Designing a minibinder for a Comamonas thioesterase

How does a small protein hold on to a surface made largely of strands? This site on a Comamonas thioesterase presents backbone groups for hydrogen bonding among a mixture of oily and charged side chains, and a binder must compensate for the water it displaces from the polar ones. Every structure and outcome here is computed, and none comes from a binding measurement.

Target sequence: MARIQFADFDDAVFATRLVCPAPLHPGAHTDNVQLLQLASQARMQFFAQWRWRESDVAGVRVFVGDQAVQYRAEAFPHQAVEVQMAVRDIAAKGFDLVWRLVDADSGTLLTLGKIGVVCVDPHSKRPCDLPEALRQRLQQLQPLLAEA

Starting binder, 75 residues: GPIPRMGVDVRAKDGAPARPVVTYRRDPDDPRLVFARIEVFVERDGEWRRVRVIEVDMAEEQVANTVLEFDVDPD

This is the structural model for those sequences.
């Protein structure tokens, strides 16, 4: 069972600049599908910093078991933004990536999000334990050492 | 007063029918806080089974601005 809390954060360990997509229909603000596409791009880049692809993170697949978004201000088509990420709640078979979407110029918070990442054995297609290599990199990014 | 509703979307990985049941309540000690319990059901062999339970806390003013998506394993 998962518990989700939306809280802003200032301890991002990864960030990438992106552009909000064109609207799905005239007059639409950026909706949940479009925000999830931005978060997916950022998540792929998060793993790529260690030369991993989501299909092969130290021998396992990673996929999204759940996602949550909370709008704090409207995002507009073609807006230059930054997705900033932090790691939360490292567990046996998964972990959370919390993310914030901000205006790239002003830093204004637009959206908070959470991605529940699950490790999956590529043969059985069932959840499996985090590879040790992944666990150690995630633990290095956690602010536990900074808070001690 | 009525509690605004979140957007909640659910899918089963194998394409089976899936649906959420969402129950809202206010925190009795701070009624501006809202608690939501999401139960995800998947139909399998003609039977609906609960495969996941998620709990969410948030400020009331953020409820209508919150969207959850689940892509569940139907086992």
């Amino acid at each position: 069972m998962a518990r989700i809390q939306f809280a802003d954060f200032d301890d991002a360990v990864f960030a990438t600049r992106l552009v909000c997509p064109a609207p799905l229909h005239p007059g639409a603000h950026t909706d949940n599908v479009q925000l999830l596409q931005l978060a997916s791009q950022a998540r792929m880049q998060f793993f790529a910093q260690w030369r991993w692809r989501e299909s092969d993170v130290a021998g396992v697949r990673v996929f999204v078991g759940d996602q949550a978004v909370q709008y704090r201000a409207e995002a507009f088509p073609h807006q230059a933004v930054e997705v900033q990420m932090a790691v939360r709640d490292i567990a046996a078979k998964g972990f959370d990536l919390v993310w914030r979407l901000v205006d790239a110029d002003s830093g204004t918070l637009l959206t908070l999000g959470k991605i529940g990442v699950v490790c999956v054995d590529p043969h059985s297609k069932r959840p499996c334990d985090l590879p040790e290599a992944l666990r150690q990199r995630l633990q290095q990014l956690q602010p536990l050492l900074a808070e001690a | 007063g009525p509690i605004p509703r979140m957007g909640v979307d659910v899918r089963a990985k194998d394409g089976a029918p899936a649906r959420p049941v969402v129950t809202y309540r206010r925190d009795p000690d701070d009624p501006r806080l809202v608690f939501a319990r999401i139960e995800v059901f998947v139909e399998r062999d003609g039977e609906w089974r609960r495969v996941r339970v998620i709990e969410v806390d948030m400020a009331e003013e953020q409820v209508a601005n919150t969207v959850l998506e689940f892509d569940v394993d139907p086992d």

In the starting model, binder strand 4 pairs with the target backbone at A2 and I4, while strand 5 pairs at Q67 and V69. Each mutant is made from, and compared with, the parent sequence, meaning the best design so far.

1. What happens when the binder changes from V to H at position 53 and Q to H at position 62? Result: The pair is predicted to improve binding, and this mutant becomes the parent sequence. On strand 4, V53 rests against target M1 and bonds to the backbone of A2, whereas H53 only grazes A2 in this model. Loop residue H62 keeps the glutamine's contacts with target Q70 and R72. These contacts do not explain the gain, and neither mutation can take sole credit.

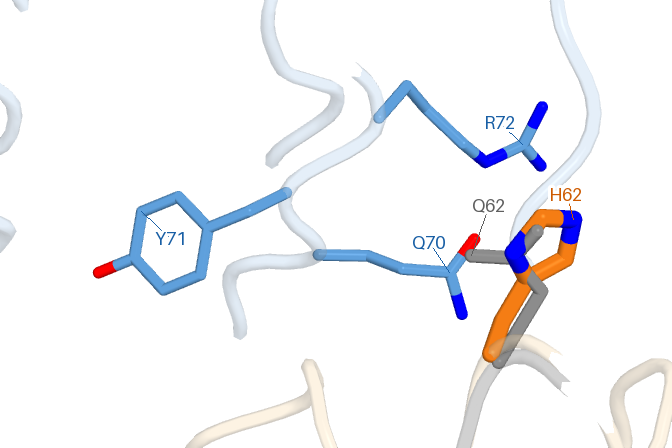
Q to H at position 62, with the old side chain gray, the new one orange, and target Q70, Y71 and R72 blue. Throughout, dashed lines are the polar contacts of just the one model drawn; the description keeps to bonds found in a majority of the models.

2. What about M to R at position 58 with V to I at position 67? Result: Together they are predicted to impair binding severely. In the parent sequence, M58 on strand 4 brushes target F6 and Q70, and V67 on strand 5 pairs with target V69. The mutant cannot be placed reliably. A charge near an aromatic ring or extra bulk at the strand junction could be responsible.

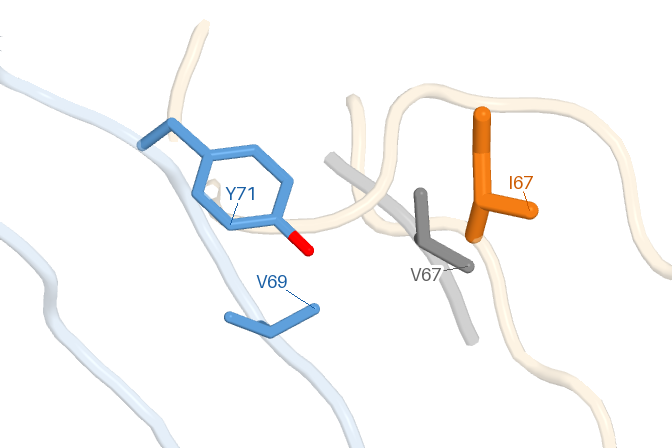
V to I at position 67, overlaid on the parent pose beside target V69 and Y71.

3. How does M to A at position 58 fare alone? Result: It is predicted to impair binding. Methionine touches target F6 and Q70 only lightly, yet alanine leaves no dependable model of the complex. Nonpolar bulk here may support the interface or the binder's own fold.

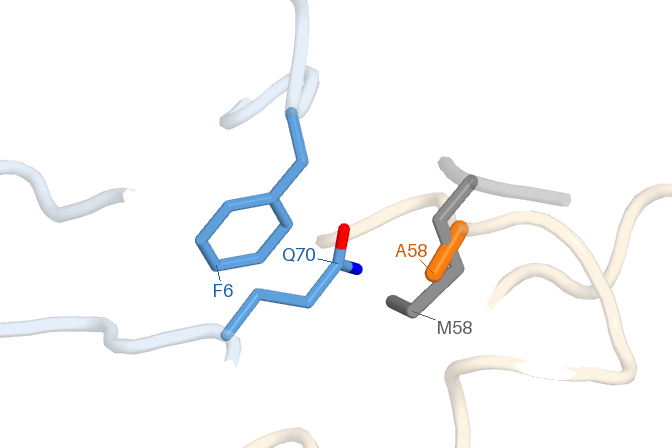
M to A at position 58, near target F6 and Q70.

4. What follows from D to E at position 73? Result: Predicted binding is about the same, so D73 stays. This loop residue trades a salt bridge with target R126 for contact with P127, apparently an even exchange.

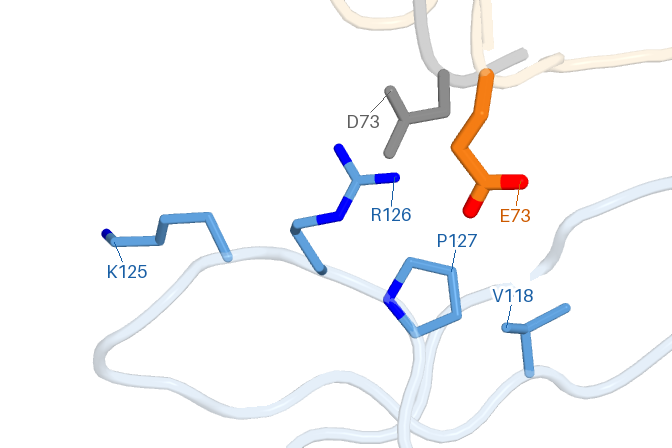
D to E at position 73, with target V118, K125, R126 and P127.

5. What would you expect of F to E at position 70? Result: The mutation is predicted to impair binding greatly. F70 on strand 5 lies against target D66, and the mutant has no trustworthy pose. Glutamate probably both forfeits the ring's packing and brings like charges together.

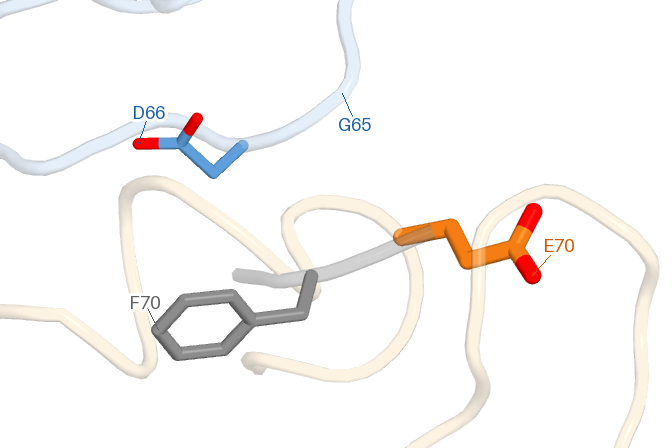
F to E at position 70, overlaid on the parent pose beside target G65 and D66.

6. And D to L at position 73? Result: This is predicted to improve binding greatly, and L73 is carried forward. The salt bridge to target R126 gives way to packing against F63, V118 and P127. Since a longer acid makes little difference, the likely benefit is burial of this hydrophobic patch, which can outweigh a charge pair competing with water.

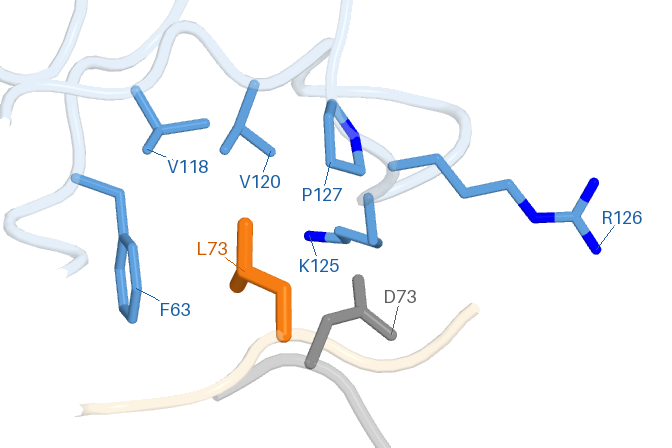
D to L at position 73, among target F63, V118, V120, K125, R126 and P127.

7. What comes of R to A at position 52 with H to V at position 53? Result: The combination is predicted to impair binding sharply. In the current parent sequence, these strand 4 residues supply a salt bridge to target D66 and packing against M1, respectively. No convincing complex emerges for the mutant. Losing the charge pair is a plausible cause, though the mutations are not separated.

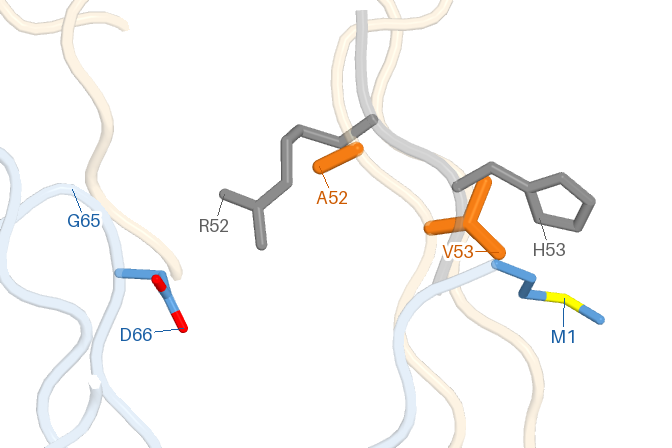
R to A at position 52 and H to V at position 53, overlaid on the parent pose with target M1, G65 and D66.

8. How does the binder respond to N to S at position 65? Result: Serine is predicted to impair binding severely. N65, in the loop before strand 5, bonds to the backbone of target Y71 and packs against that residue. The mutant's placement is uncertain, but a shorter side chain may lose this packing or alter the loop's shape.

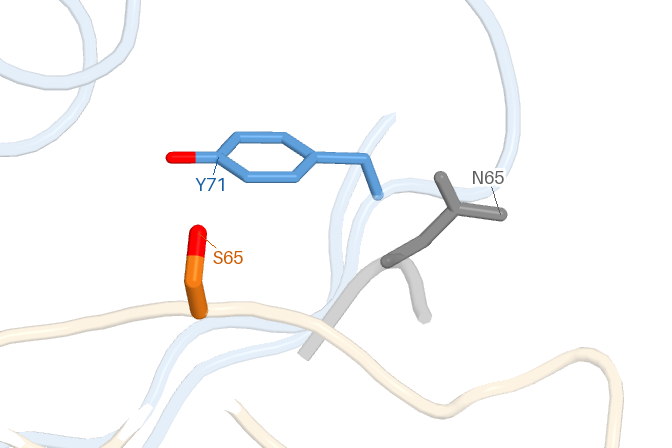
N to S at position 65, overlaid on the parent pose beside target Y71.

9. What does D to N at position 71 do? Result: It is predicted to improve binding, and N71 joins the parent sequence. This strand 5 residue keeps its contact with target F63 and its backbone pairing with G65, and adds a hydrogen bond to the backbone of V64. An amide can donate a hydrogen bond where a carboxylate cannot, which may explain the gain. Binder L73 also now reaches target V120.

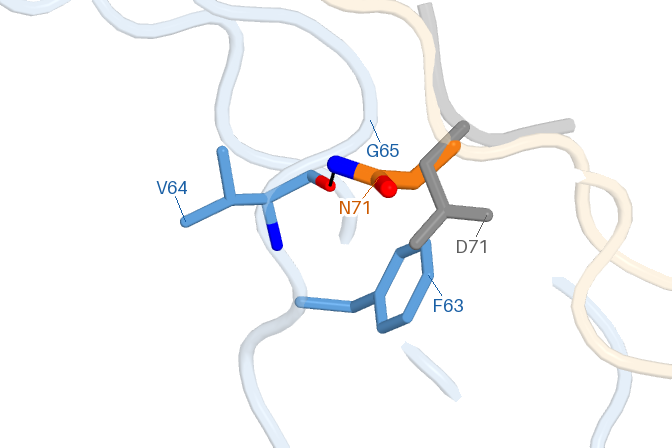
D to N at position 71, with target F63, V64 and G65.

10. What if V to D at position 56 accompanies N to L at position 71? Result: This mutant is predicted to impair binding greatly, and it has no reliable pose. V56 on strand 4 ordinarily nestles against target I4 and F6, oily neighbors unlikely to suit a charge. Leucine cannot reproduce the N71 side chain's bond to target V64. Either change could contribute.

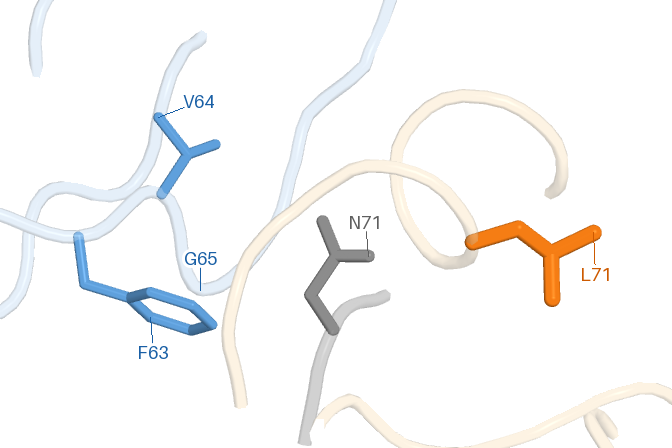
N to L at position 71, overlaid on the parent pose with target F63, V64 and G65.

11. Where does L to R at position 68 lead? Result: Arginine is predicted to impair binding severely. L68 on strand 5 sits against target A68, while the mutant yields no credible complex. A long, charged side chain probably fits poorly against this small nonpolar residue.

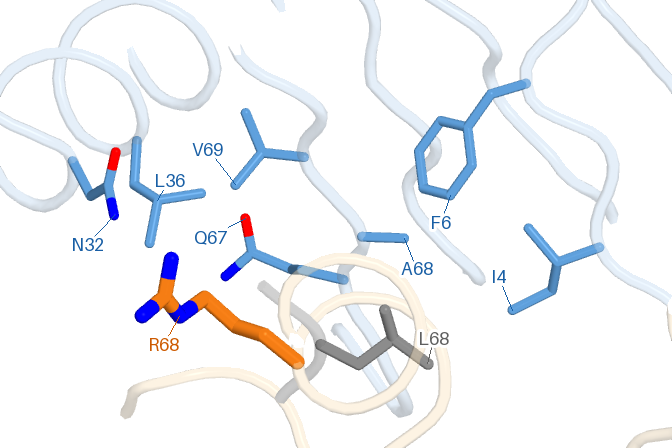
L to R at position 68, overlaid on the parent pose among target I4, F6, N32, L36, Q67, A68 and V69.

12. How about D to L at position 57 with N to V at position 71? Result: The two are predicted to impair binding. On strand 4, L57 contacts target Q5 and makes backbone bonds with I4 and F6, but the salt bridge to R3 is gone. V71 retains target F63 and G65 but loses the bond to V64. Elsewhere, binder F35 meets target R3 and H62 bonds to target R72, while H53 loses its backbone bond to target A2 and L73 leaves target V120. The lost polar partnerships may outweigh the gains.

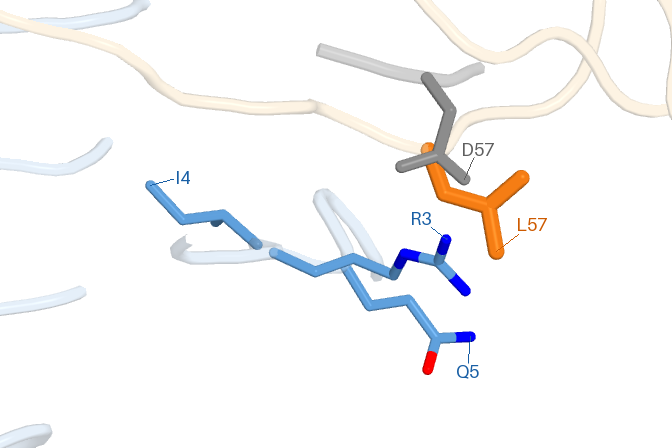
D to L at position 57, beside target R3, I4 and Q5.

13. What is the effect of L to V at position 68? Result: Predicted binding is essentially unchanged, and L68 remains. Valine still touches target A68, suggesting that a smaller hydrophobic group suffices. Binder D57 gains contact with target Q5, while H53 loses its backbone bond to target A2 and M58 its packing against target F6.

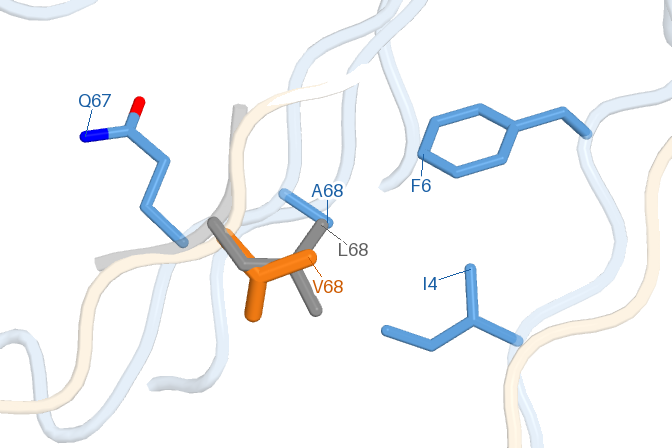
L to V at position 68, with target I4, F6, Q67 and A68.

14. What about D to Q at position 57? Result: Glutamine is predicted to impair binding. Q57 makes backbone bonds with target I4 and F6 but lacks the salt bridge to R3. Again binder H62 bonds to target R72, and L73 loses target V120. Both neutral replacements at position 57 occur in poorer mutants, suggesting that the charge matters.

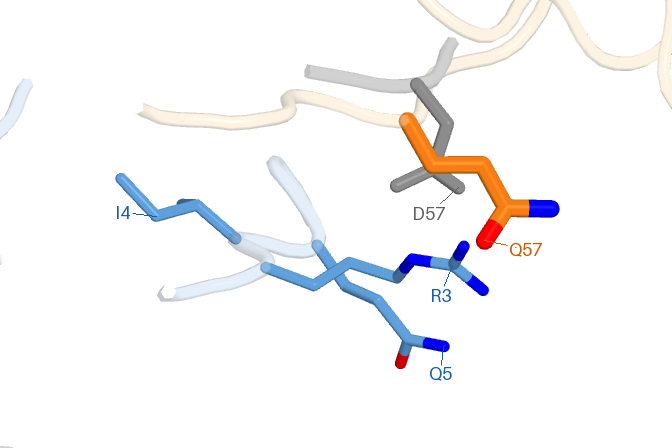
D to Q at position 57, beside target R3, I4 and Q5.

15. How does E to Q at position 69 compare? Result: Binding is predicted to stay about level, so E69 is retained. This strand 5 residue loses a side-chain hydrogen bond to target Q67 but keeps the backbone pairing, which seems the more important part.

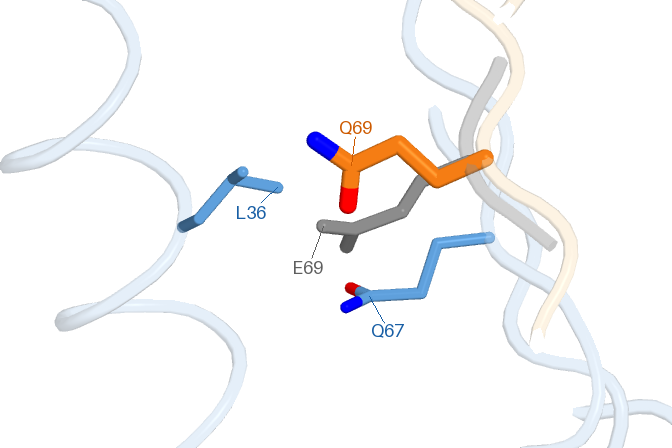
E to Q at position 69, with target L36 and Q67.

16. What do H to E at position 62 and L to V at position 68 do together? Result: They leave predicted binding much as it is, and neither is kept. E62 maintains contact with target Q70 and R72 and adds a salt bridge to R72, while V68 still meets target A68. Binder D57 gains contacts with target R3 and Q5, but N65 stops packing against target Y71. An added salt bridge need not bring a net gain.

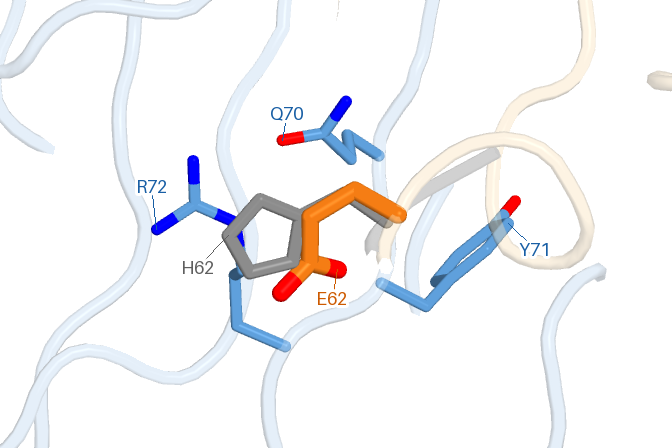
H to E at position 62, with target Q70, Y71 and R72.

17. What would you expect from K to I at position 13 with M to F at position 58? Result: No appreciable change in binding is predicted, and the parent sequence stands. Loop residue 13 touches target F63 either way. F58 gives up methionine's packing against target F6 and only skims Q70, and binder L73 loses target V120. The mutations could be individually neutral or could offset each other.

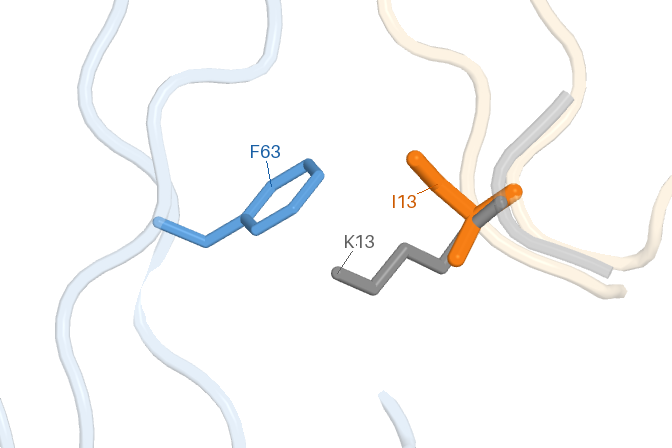
K to I at position 13, beside target F63.

18. And K to V at position 13 with H to V at position 53? Result: This pair is predicted to improve binding, and both are kept. V13 still contacts target F63, and V53 preserves the packing against target M1 and the backbone bond to A2. Valine may suit these nonpolar neighbors, but the unchanged contacts do not settle the cause. Its acceptance at position 53 points toward the loss of R52 as the trouble in mutant 7.

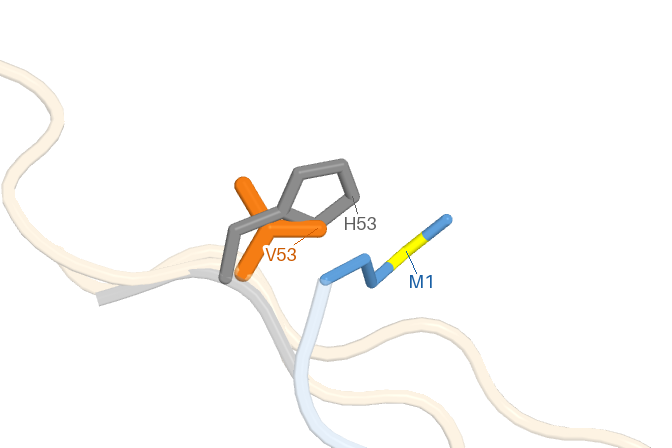
H to V at position 53, beside target M1.

Mutant 18 is the best design overall, predicted to bind far better than the start. It carries K to V at position 13, Q to H at position 62, D to N at position 71 and D to L at position 73, with position 53 back at valine.

Final sequence: GPIPRMGVDVRAVDGAPARPVVTYRRDPDDPRLVFARIEVFVERDGEWRRVRVIEVDMAEEHVANTVLEFNVLPD

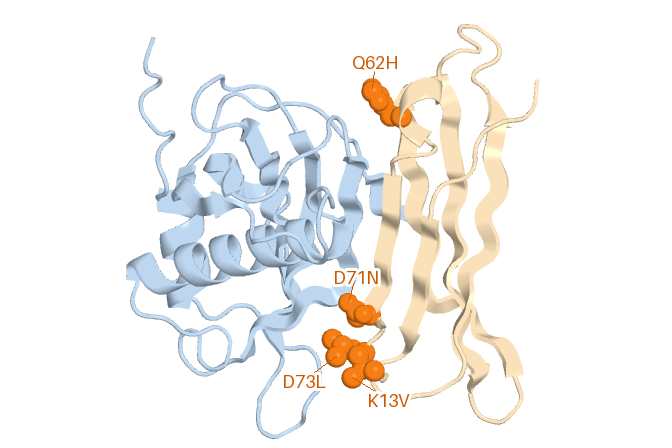
The whole final complex, with the target pale blue, the binder pale orange and side chains that differ from the start as orange spheres.

So what does this target want? The predictions favor backbone pairing through binder strands 4 and 5, supported by side chains matched to their neighbors. The clearest individual gains come from leucine at position 73, against target F63, V118, V120 and P127, and asparagine at position 71, bonding to the backbone of target V64. They also favor keeping binder R52 and D57 opposite target D66 and R3, N65 against target Y71, F70 against target D66, and nonpolar side chains at positions 58 and 68. Support for binder V13, R52, V53, V56 and H62 comes only from paired mutations.

The models argue against charge at position 68 and probably 56 and 58, an acid at position 70, shortening to alanine at 58 or serine at 65, and removing the salt bridges made by positions 52 and 57.